How does a nanobody grip a surface built mostly from loops, where greasy and aromatic side chains lie alongside histidines and aspartates? Nonpolar groups pay off only if they fit, and polar groups that lose their water need new partners. This site belongs to a multi-sensor hybrid histidine kinase from Burkholderiaceae, and the sequence may cover just one domain.

Target: MKTVLLVDDDPATIEAWTICMQEADCDVLCAYDGNAALALLAEHSVDIVVSDWMMPGLGGALLCQTMKNDNSLARIPFLMISGHPHPPAFVSYDGYLQKPVDMETLLSAVNRLCAAKTRPLY

Starting nanobody: QVQLVESGGGLVQPGGSLRLSCAASRSLLDFDEMGWYRQAPGKERESVASHFIIGITGYADSVKGRFTISRDNAKNTVYLQMNSLKPEDTAVYYCTTADNREKKFSWGQGTQVTVSS

The predicted pose of the binder on its target:
Amino acid sequence: MKTVLLVDDDPATIEAWTICMQEADCDVLCAYDGNAALALLAEHSVDIVVSDWMMPGLGGALLCQTMKNDNSLARIPFLMISGHPHPPAFVSYDGYLQKPVDMETLLSAVNRLCAAKTRPLY
Amino acid sequence: QVQLVESGGGLVQPGGSLRLSCAASRSLLDFDEMGWYRQAPGKERESVASHFIIGITGYADSVKGRFTISRDNAKNTVYLQMNSLKPEDTAVYYCTTADNREKKFSWGQGTQVTVSS
């Protein structure tokens, strides 16, 4: 069973994505900004982060960069979601989807990124 | 709303340098991120460099070590210093801002950079 951390400042988006992930037998953690997401990552084992880009406080770009610069978090896949076509180049997200995102596309991306994480490094 | 006006583009030989400027109609302190994107003929727009308000900068791998983003808050101006230019850098360069509070991402009109012998 995968644990998915959903990060978006829009409660309606979080609710819809939570239902989608739970129907796919995922455990779901929710955060409404990047700082809350970091607090959850410090307390829980997370298999993938699915995050919006533009959020008040710590946004998705800086959340991703913070995770990649922390050895304990760097291997967690990061799926960026945005209403804009191209997030910043320096952000090392593992996948990107442009809003609006249908449930099938979201689940497919989550499954693909989690499968890649479990492959041996060599 | 913000207006972004780029300048400093032009024709330059390979190995040359250009400095792009982007004048903003509002304080740069109003934005969480400023950046430069580019679009070559027949290609999608791509991010080139970003400058976050907290001082962190980042670059596309293709321009690291050659391009430097900076800003002058007193002049409300963002710069892109482009050194060691290659024909592959030929593109329209767009200045951008991100306002996370208003969920608004804004584009300038673009400036052409052409690197050719």
């Amino acid at each position: 069973m995968k644990t998915v951390l959903l990060v978006d400042d829009d409660p309606a988006t979080i609710e819809a994505w939570t239902i989608c992930m739970q129907e796919a037998d995922c455990d779901v953690l929710c955060a409404y900004d990047g700082n809350a997401a970091l607090a959850l990552l410090a307390e829980h084992s997370v298999d993938i982060v699915v995050s919006d880009w533009m959020m008040p406080g710590l946004g998705g770009a800086l959340l991703c960069q913070t995770m990649k610069n922390d050895n304990s978090l760097a291997r967690i896949p990061f799926l960026m979601i945005s209403g804009h076509p191209h997030p910043p180049a320096f952000v090392s997200y593992d996948g990107y989807l442009q809003k609006p995102v249908d449930m099938e596309t979201l689940l497919s991306a989550v499954n693909r990124l989690c499968a890649a994480k479990t492959r041996p490094l060599y | 709303q913000v207006q972004l006006v780029e300048s400093g583009g032009g024709l330059v030989q390979p190995g040359g340098s250009l400095r792009l400027s982007c004048a903003a109609s509002r304080s740069l302190l109003d934005f969480d991120e400023m950046g430069w994107y580019r679009q070559a003929p027949g290609k999608e727009r791509e991010s080139v460099a970003s400058h976050f308000i907290i001082g962190i900068t980042g670059y596309a791998d293709s321009v690291k070590g050659r391009f430097t983003i900076s800003r002058d808050n007193a002049k409300n101006t963002v710069y892109l210093q482009m050194n060691s230019l290659k024909p592959e850098d030929t593109a329209v360069y767009y200045c951008t801002t991100a306002d996370n509070r208003e969920k608004k991402f804004s584009w300038g009109q673009g400036t052409q950079v052409t690197v050719s012998s």

All structures and binding changes here come from computation, with nothing measured at the bench. Numbering runs sequentially along each chain and follows no antibody scheme. Every mutation is in the nanobody, and each mutant is built on and compared with the current lead, initially the starting sequence.

## Mutant 1: F105L

The predicted effect of F105L on binding is neutral. In CDR3, F105 lies against target W53 and H84. The smaller leucine keeps only H84, and the nanobody's K103 stops packing against target M54. The ring appears dispensable, but with nothing gained, the lead stays.

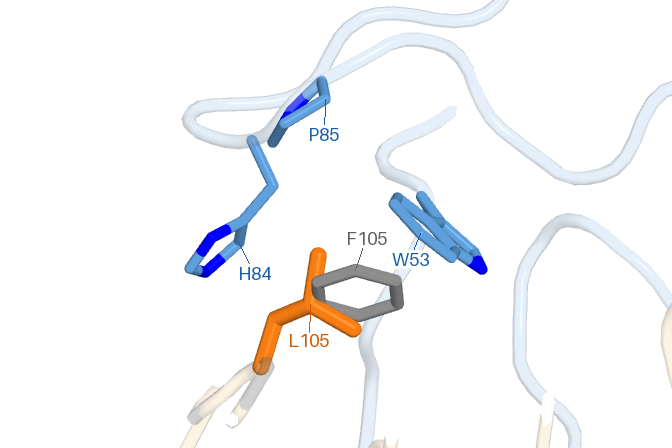
F105L beside target W53, H84 and P85, with the old side chain gray, the new one orange and target residues blue. Only one of the repeated predictions is pictured each time, with dashes for its possible hydrogen bonds; the text follows the consensus of the predictions, so the two can differ.

## Mutant 2: F52I, Y59W, N100R

Together, F52I, Y59W and N100R are predicted to strongly disfavor complex formation. In the lead's CDR2, F52 spans target A61, L62 and F90, while Y59 grazes F90. In CDR3, N100 rests on target M54 and M55 and hydrogen bonds to the M55 backbone. The mutant cannot be placed reliably on the target and is dropped. Losing a broad ring, adding bulk or putting a charge beside methionines could each be responsible.

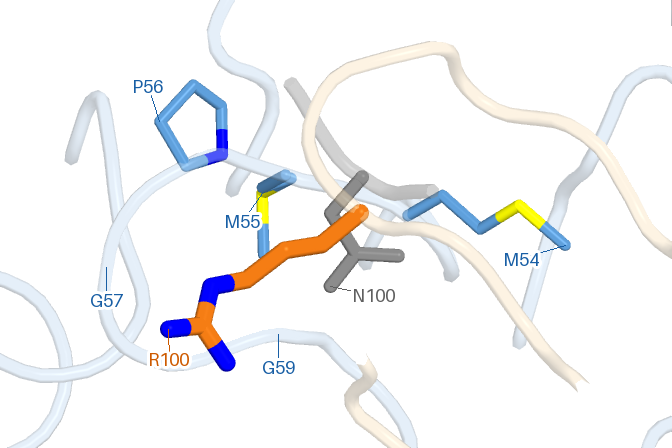
N100R with target M54, M55, P56, G57 and G59.

## Mutant 3: Y59M

With Y59M in place, the modelled nanobody engages the target about as well as the current lead. Methionine skims target F90 just as tyrosine does, and the nanobody's I56 settles against target L62. So marginal a contact probably cares little about ring versus flexible chain. The lead is unchanged.

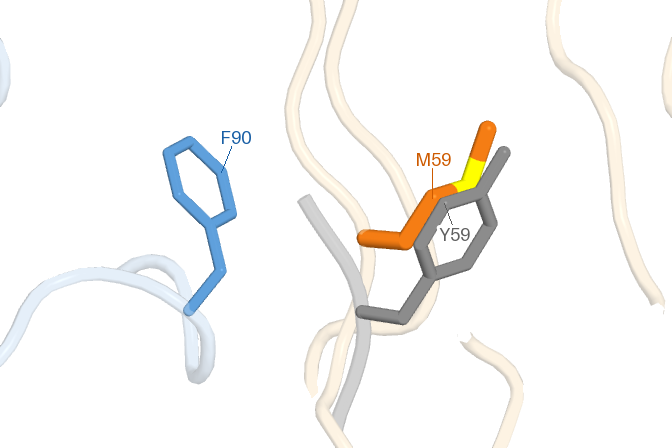
Y59M near target F90.

## Mutant 4: T57M

Next comes T57M, and the computed outcome is essentially no change. T57 in CDR2 has no consistent partner on the target, and the longer methionine only brushes F90. Extra nonpolar surface presumably helps little unless it is buried, and threonine stays.

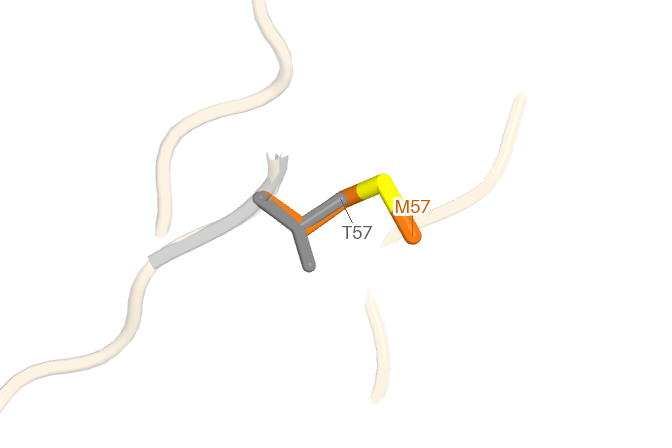
T57M, with no target residue close enough to be drawn.

## Mutant 5: K104M

For K104M, the predicted effect on binding is negligible. Both side chains make only glancing contact with target M54. Methionine resembles lysine in length but lacks its charge, so that charge seems to matter little at this CDR3 position. The mutation is not kept.

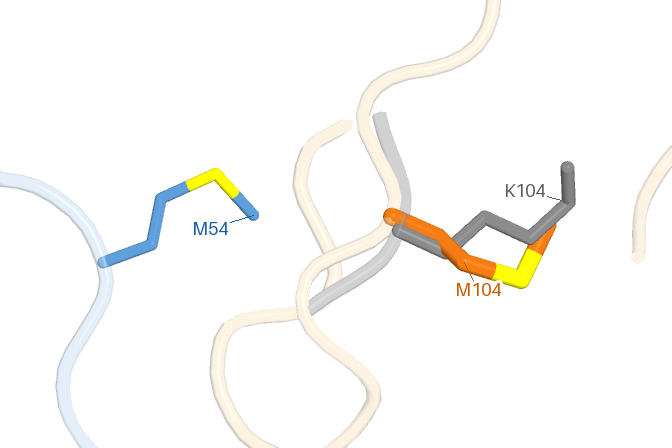
K104M near target M54.

## Mutant 6: G58A

G58A is expected to leave complex formation largely unaffected. The added methyl group turns a faint CDR2 contact with target F90 into real packing, and framework S47 also reaches that ring. However, the nanobody's F52 loses target F90, and its K103 loses packing on target M54. Gains and losses may cancel, and the lead stands.

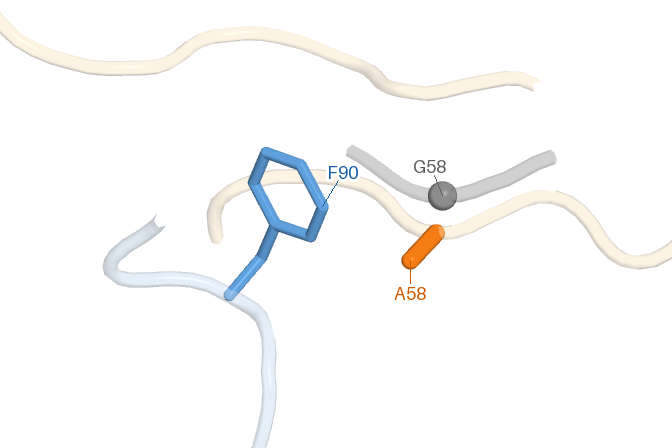
G58A beside target F90.

## Mutant 7: F52I, T57W, G58Y

With F52I, T57W and G58Y, predicted engagement is far worse than with the current lead. The ring bridging target A61, L62 and F90 is removed, while large aromatics replace two CDR2 residues that had little or no target contact. No dependable bound arrangement emerges, so crowding cannot be distinguished from lost packing. All three are discarded.

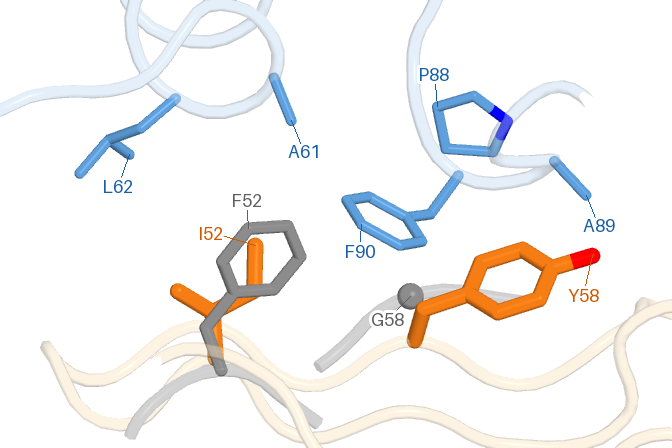
F52I and G58Y with target A61, L62, P88, A89 and F90.

## Mutant 8: F52I, D99P, F105L

This mutant combines F52I, D99P and F105L, and the computed outcome is a steep decline. Again the binding position is uncertain, and the lead is retained. F105L is tolerated alone, which shifts suspicion to the others. D99 only grazes target M54, but proline could distort the CDR3 backbone. F52I is common to all three collapses so far, suggesting that its ring matters, although it is never tested alone.

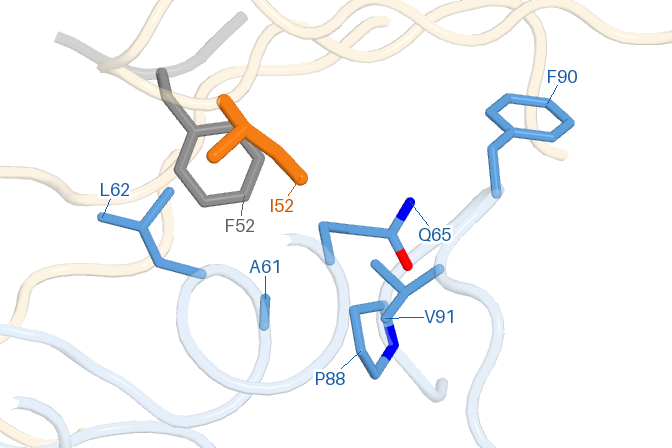
F52I with target A61, L62, Q65, P88, F90 and V91.

## Mutant 9: I56L

The predicted effect of I56L on binding is close to nil. Isoleucine at this CDR2 position lightly touches target L62, and leucine lightly touches both L62 and F90. Moving the branch preserves size and greasiness without creating firm packing, so isoleucine remains.

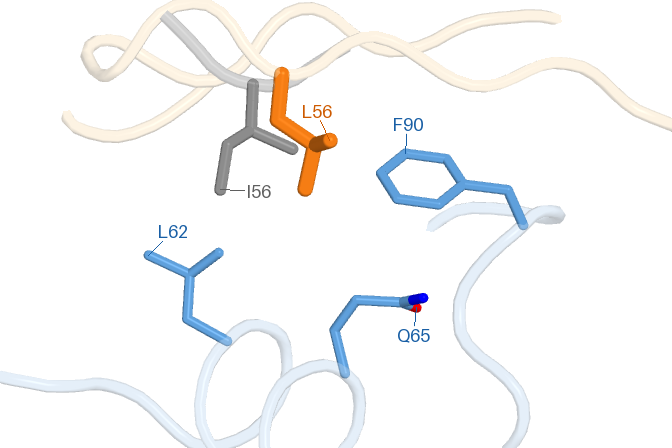
I56L near target L62, Q65 and F90.

## Mutant 10: G58V

G58V is predicted to make little difference to complex formation. Where glycine hardly meets target F90, valine packs against both F90 and Q65. As with alanine, there is room for a small side chain, but filling it is not enough to displace the lead.

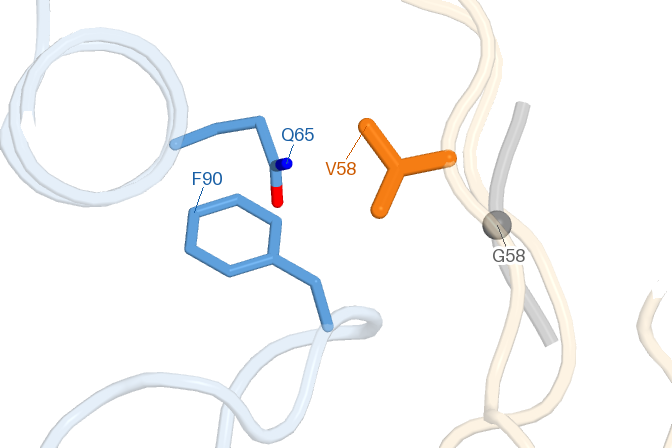
G58V beside target Q65 and F90.

## Mutant 11: N100F

With N100F in place, the target is predicted to be engaged better than by the current lead. Phenylalanine gives up asparagine's hydrogen bond to the target M55 backbone but still packs on M54 and M55. Methionine's polarizable sulfur and flexible chain suit aromatic rings, which plausibly outweighs the lost bond. Elsewhere, the nanobody's I56 gains packing on target L62, while its K103 loses packing on M54. This mutant becomes the lead.

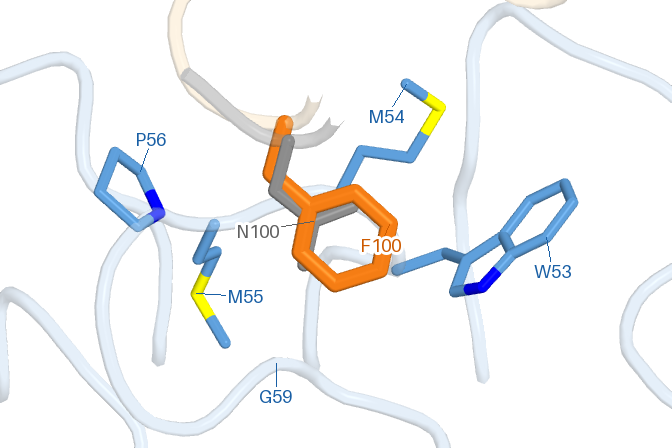
N100F with target W53, M54, M55, P56 and G59.

## Mutant 12: F100Y

The same position now receives F100Y, and the computed outcome is an improvement. Tyrosine keeps the ring against target M54 and M55, and E33 in the nanobody's CDR1 begins to pack on target W53. The hydroxyl makes no evident hydrogen bond to the target, so the contacts explain the gain only partly. It may suit a partly wet edge or subtly shift the loop. Y100 is carried forward.

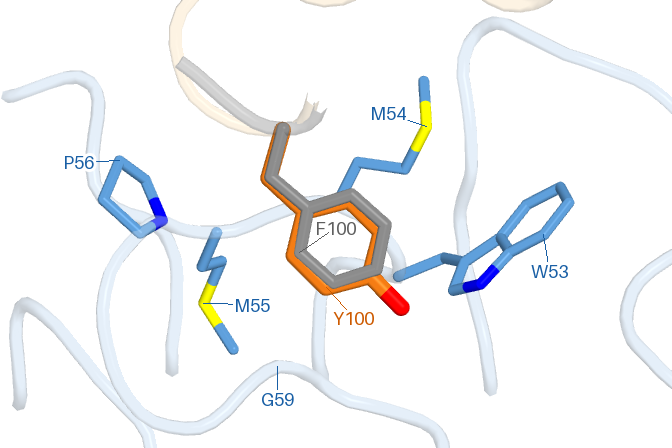
F100Y with target W53, M54, M55, P56 and G59.

## Mutant 13: F105M

On this lead, the predicted effect of F105M is neutral. Methionine keeps target W53 but exchanges H84 for M54. The nanobody's A98 also gains target M54, while its E33 loses W53. This looks like an even trade at a position that accepts several nonpolar shapes, and it is not adopted.

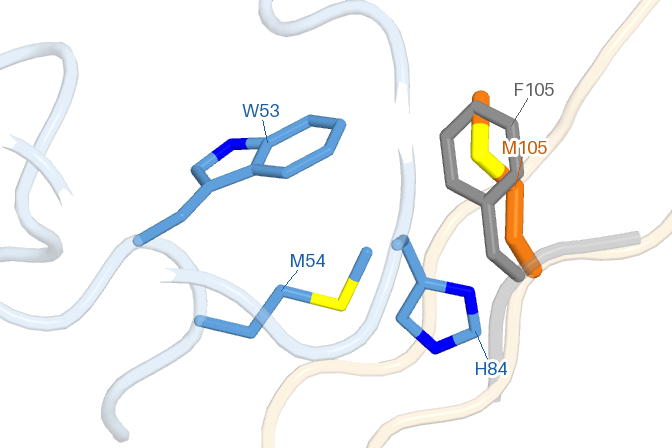
F105M beside target W53, M54 and H84.

## Mutant 14: S50T, G58A, F105L

Combined, S50T, G58A and F105L are predicted to favor complex formation. In CDR2, the lead's S50 leans on target P88, whereas T50 packs on F90, as does the new A58. Framework S47 trades packing on target A89 for F90. In CDR3, L105 keeps target W53 and H84 and adds M54, which the nanobody's A98 also reaches.

Small groups seem to enclose target F90 more snugly while leucine fits the neighboring patch. G58A and F105L were each neutral on the starting sequence, and S50T is never tested alone, so no single mutation earns the credit. All three enter the lead.

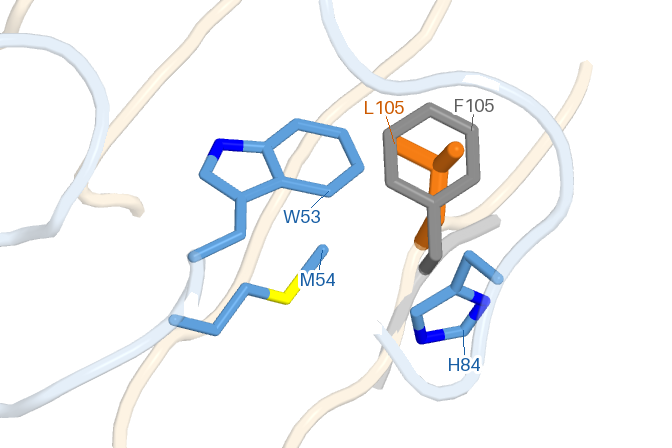
F105L in the triple mutant, with target W53, M54 and H84.

## Mutant 15: I54F, R101D, K104Y

With I54F, R101D and K104Y, modelled engagement falls far below that of the current lead. In CDR2, I54 packs on target L62, but phenylalanine finds no steady partner. In CDR3, the shorter, oppositely charged D101 only skims target P56, where arginine packed, and Y104 loses lysine's faint touch on H84 while still grazing M54.

The nanobody's S47 and T50 also release target F90, and its A98 releases M54. The whole interface appears to loosen, though the blame cannot be divided among the mutations. None is kept.

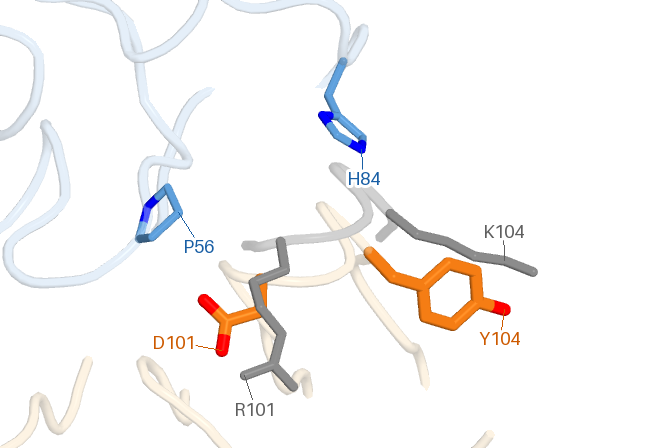
K104Y and R101D with target P56 and H84.

## Mutant 16: I56F

The mutation here is I56F, and the computed outcome for binding is a decline. Phenylalanine keeps isoleucine's packing on target L62 and adds Q65, but framework S47 loses target F90. Since leucine was tolerated on the starting sequence, the bulkier ring may be nudging the nanobody out of position. Isoleucine is retained.

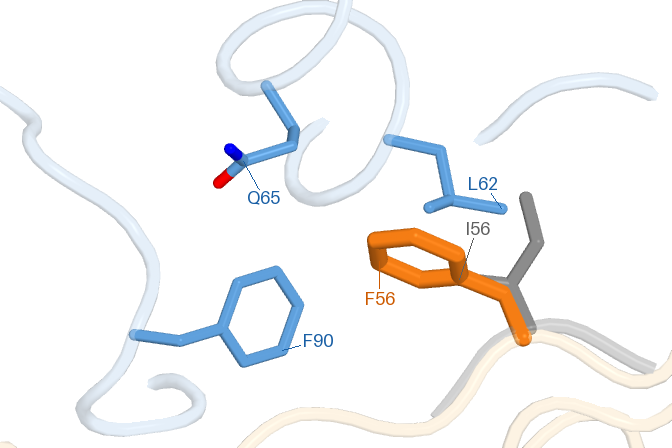
I56F near target L62, Q65 and F90.

## What this target wants from a binder

The best design is mutant 14, which differs from the start by S50T, G58A, N100Y and F105L. Its predicted binding is far better than the starting nanobody's, although the modelled interface is only moderately certain.

Final nanobody: QVQLVESGGGLVQPGGSLRLSCAASRSLLDFDEMGWYRQAPGKERESVATHFIIGITAYADSVKGRFTISRDNAKNTVYLQMNSLKPEDTAVYYCTTADYREKKLSWGQGTQVTVSS

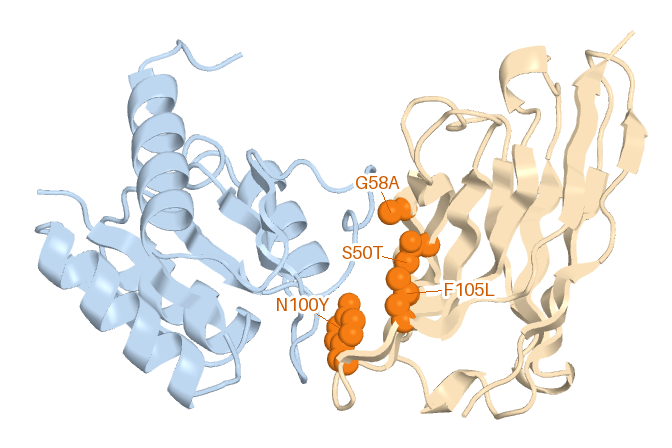
The whole final complex, with the target pale blue, the nanobody pale orange and side chains that differ from the start as orange spheres.

The predictions favor close nonpolar packing on two patches. Over target M54 and M55, nanobody position 100 prefers an aromatic ring, with tyrosine ahead of phenylalanine. Position 105 accepts leucine, methionine or phenylalanine against target W53. On the other patch, target A61, L62 and F90, the favored arrangement keeps F52, aliphatic I54 and I56, and small T50 and A58.

Polar contacts complete the modelled interface. The nanobody's K103 forms salt bridges with target D9 and D52, its E33 hydrogen bonds to target W53, and its S47 bonds to the backbone of target A89. None of these three is mutated, so keeping them is a precaution suggested by the structure.

Single substitutions at the fringe positions 57, 59 and 104 bring no predicted gain. The predictions argue against phenylalanine at 56 and, less directly because the mutations came in groups, against removing the F52 ring, adding aromatic bulk to CDR2 or reversing the charge of R101.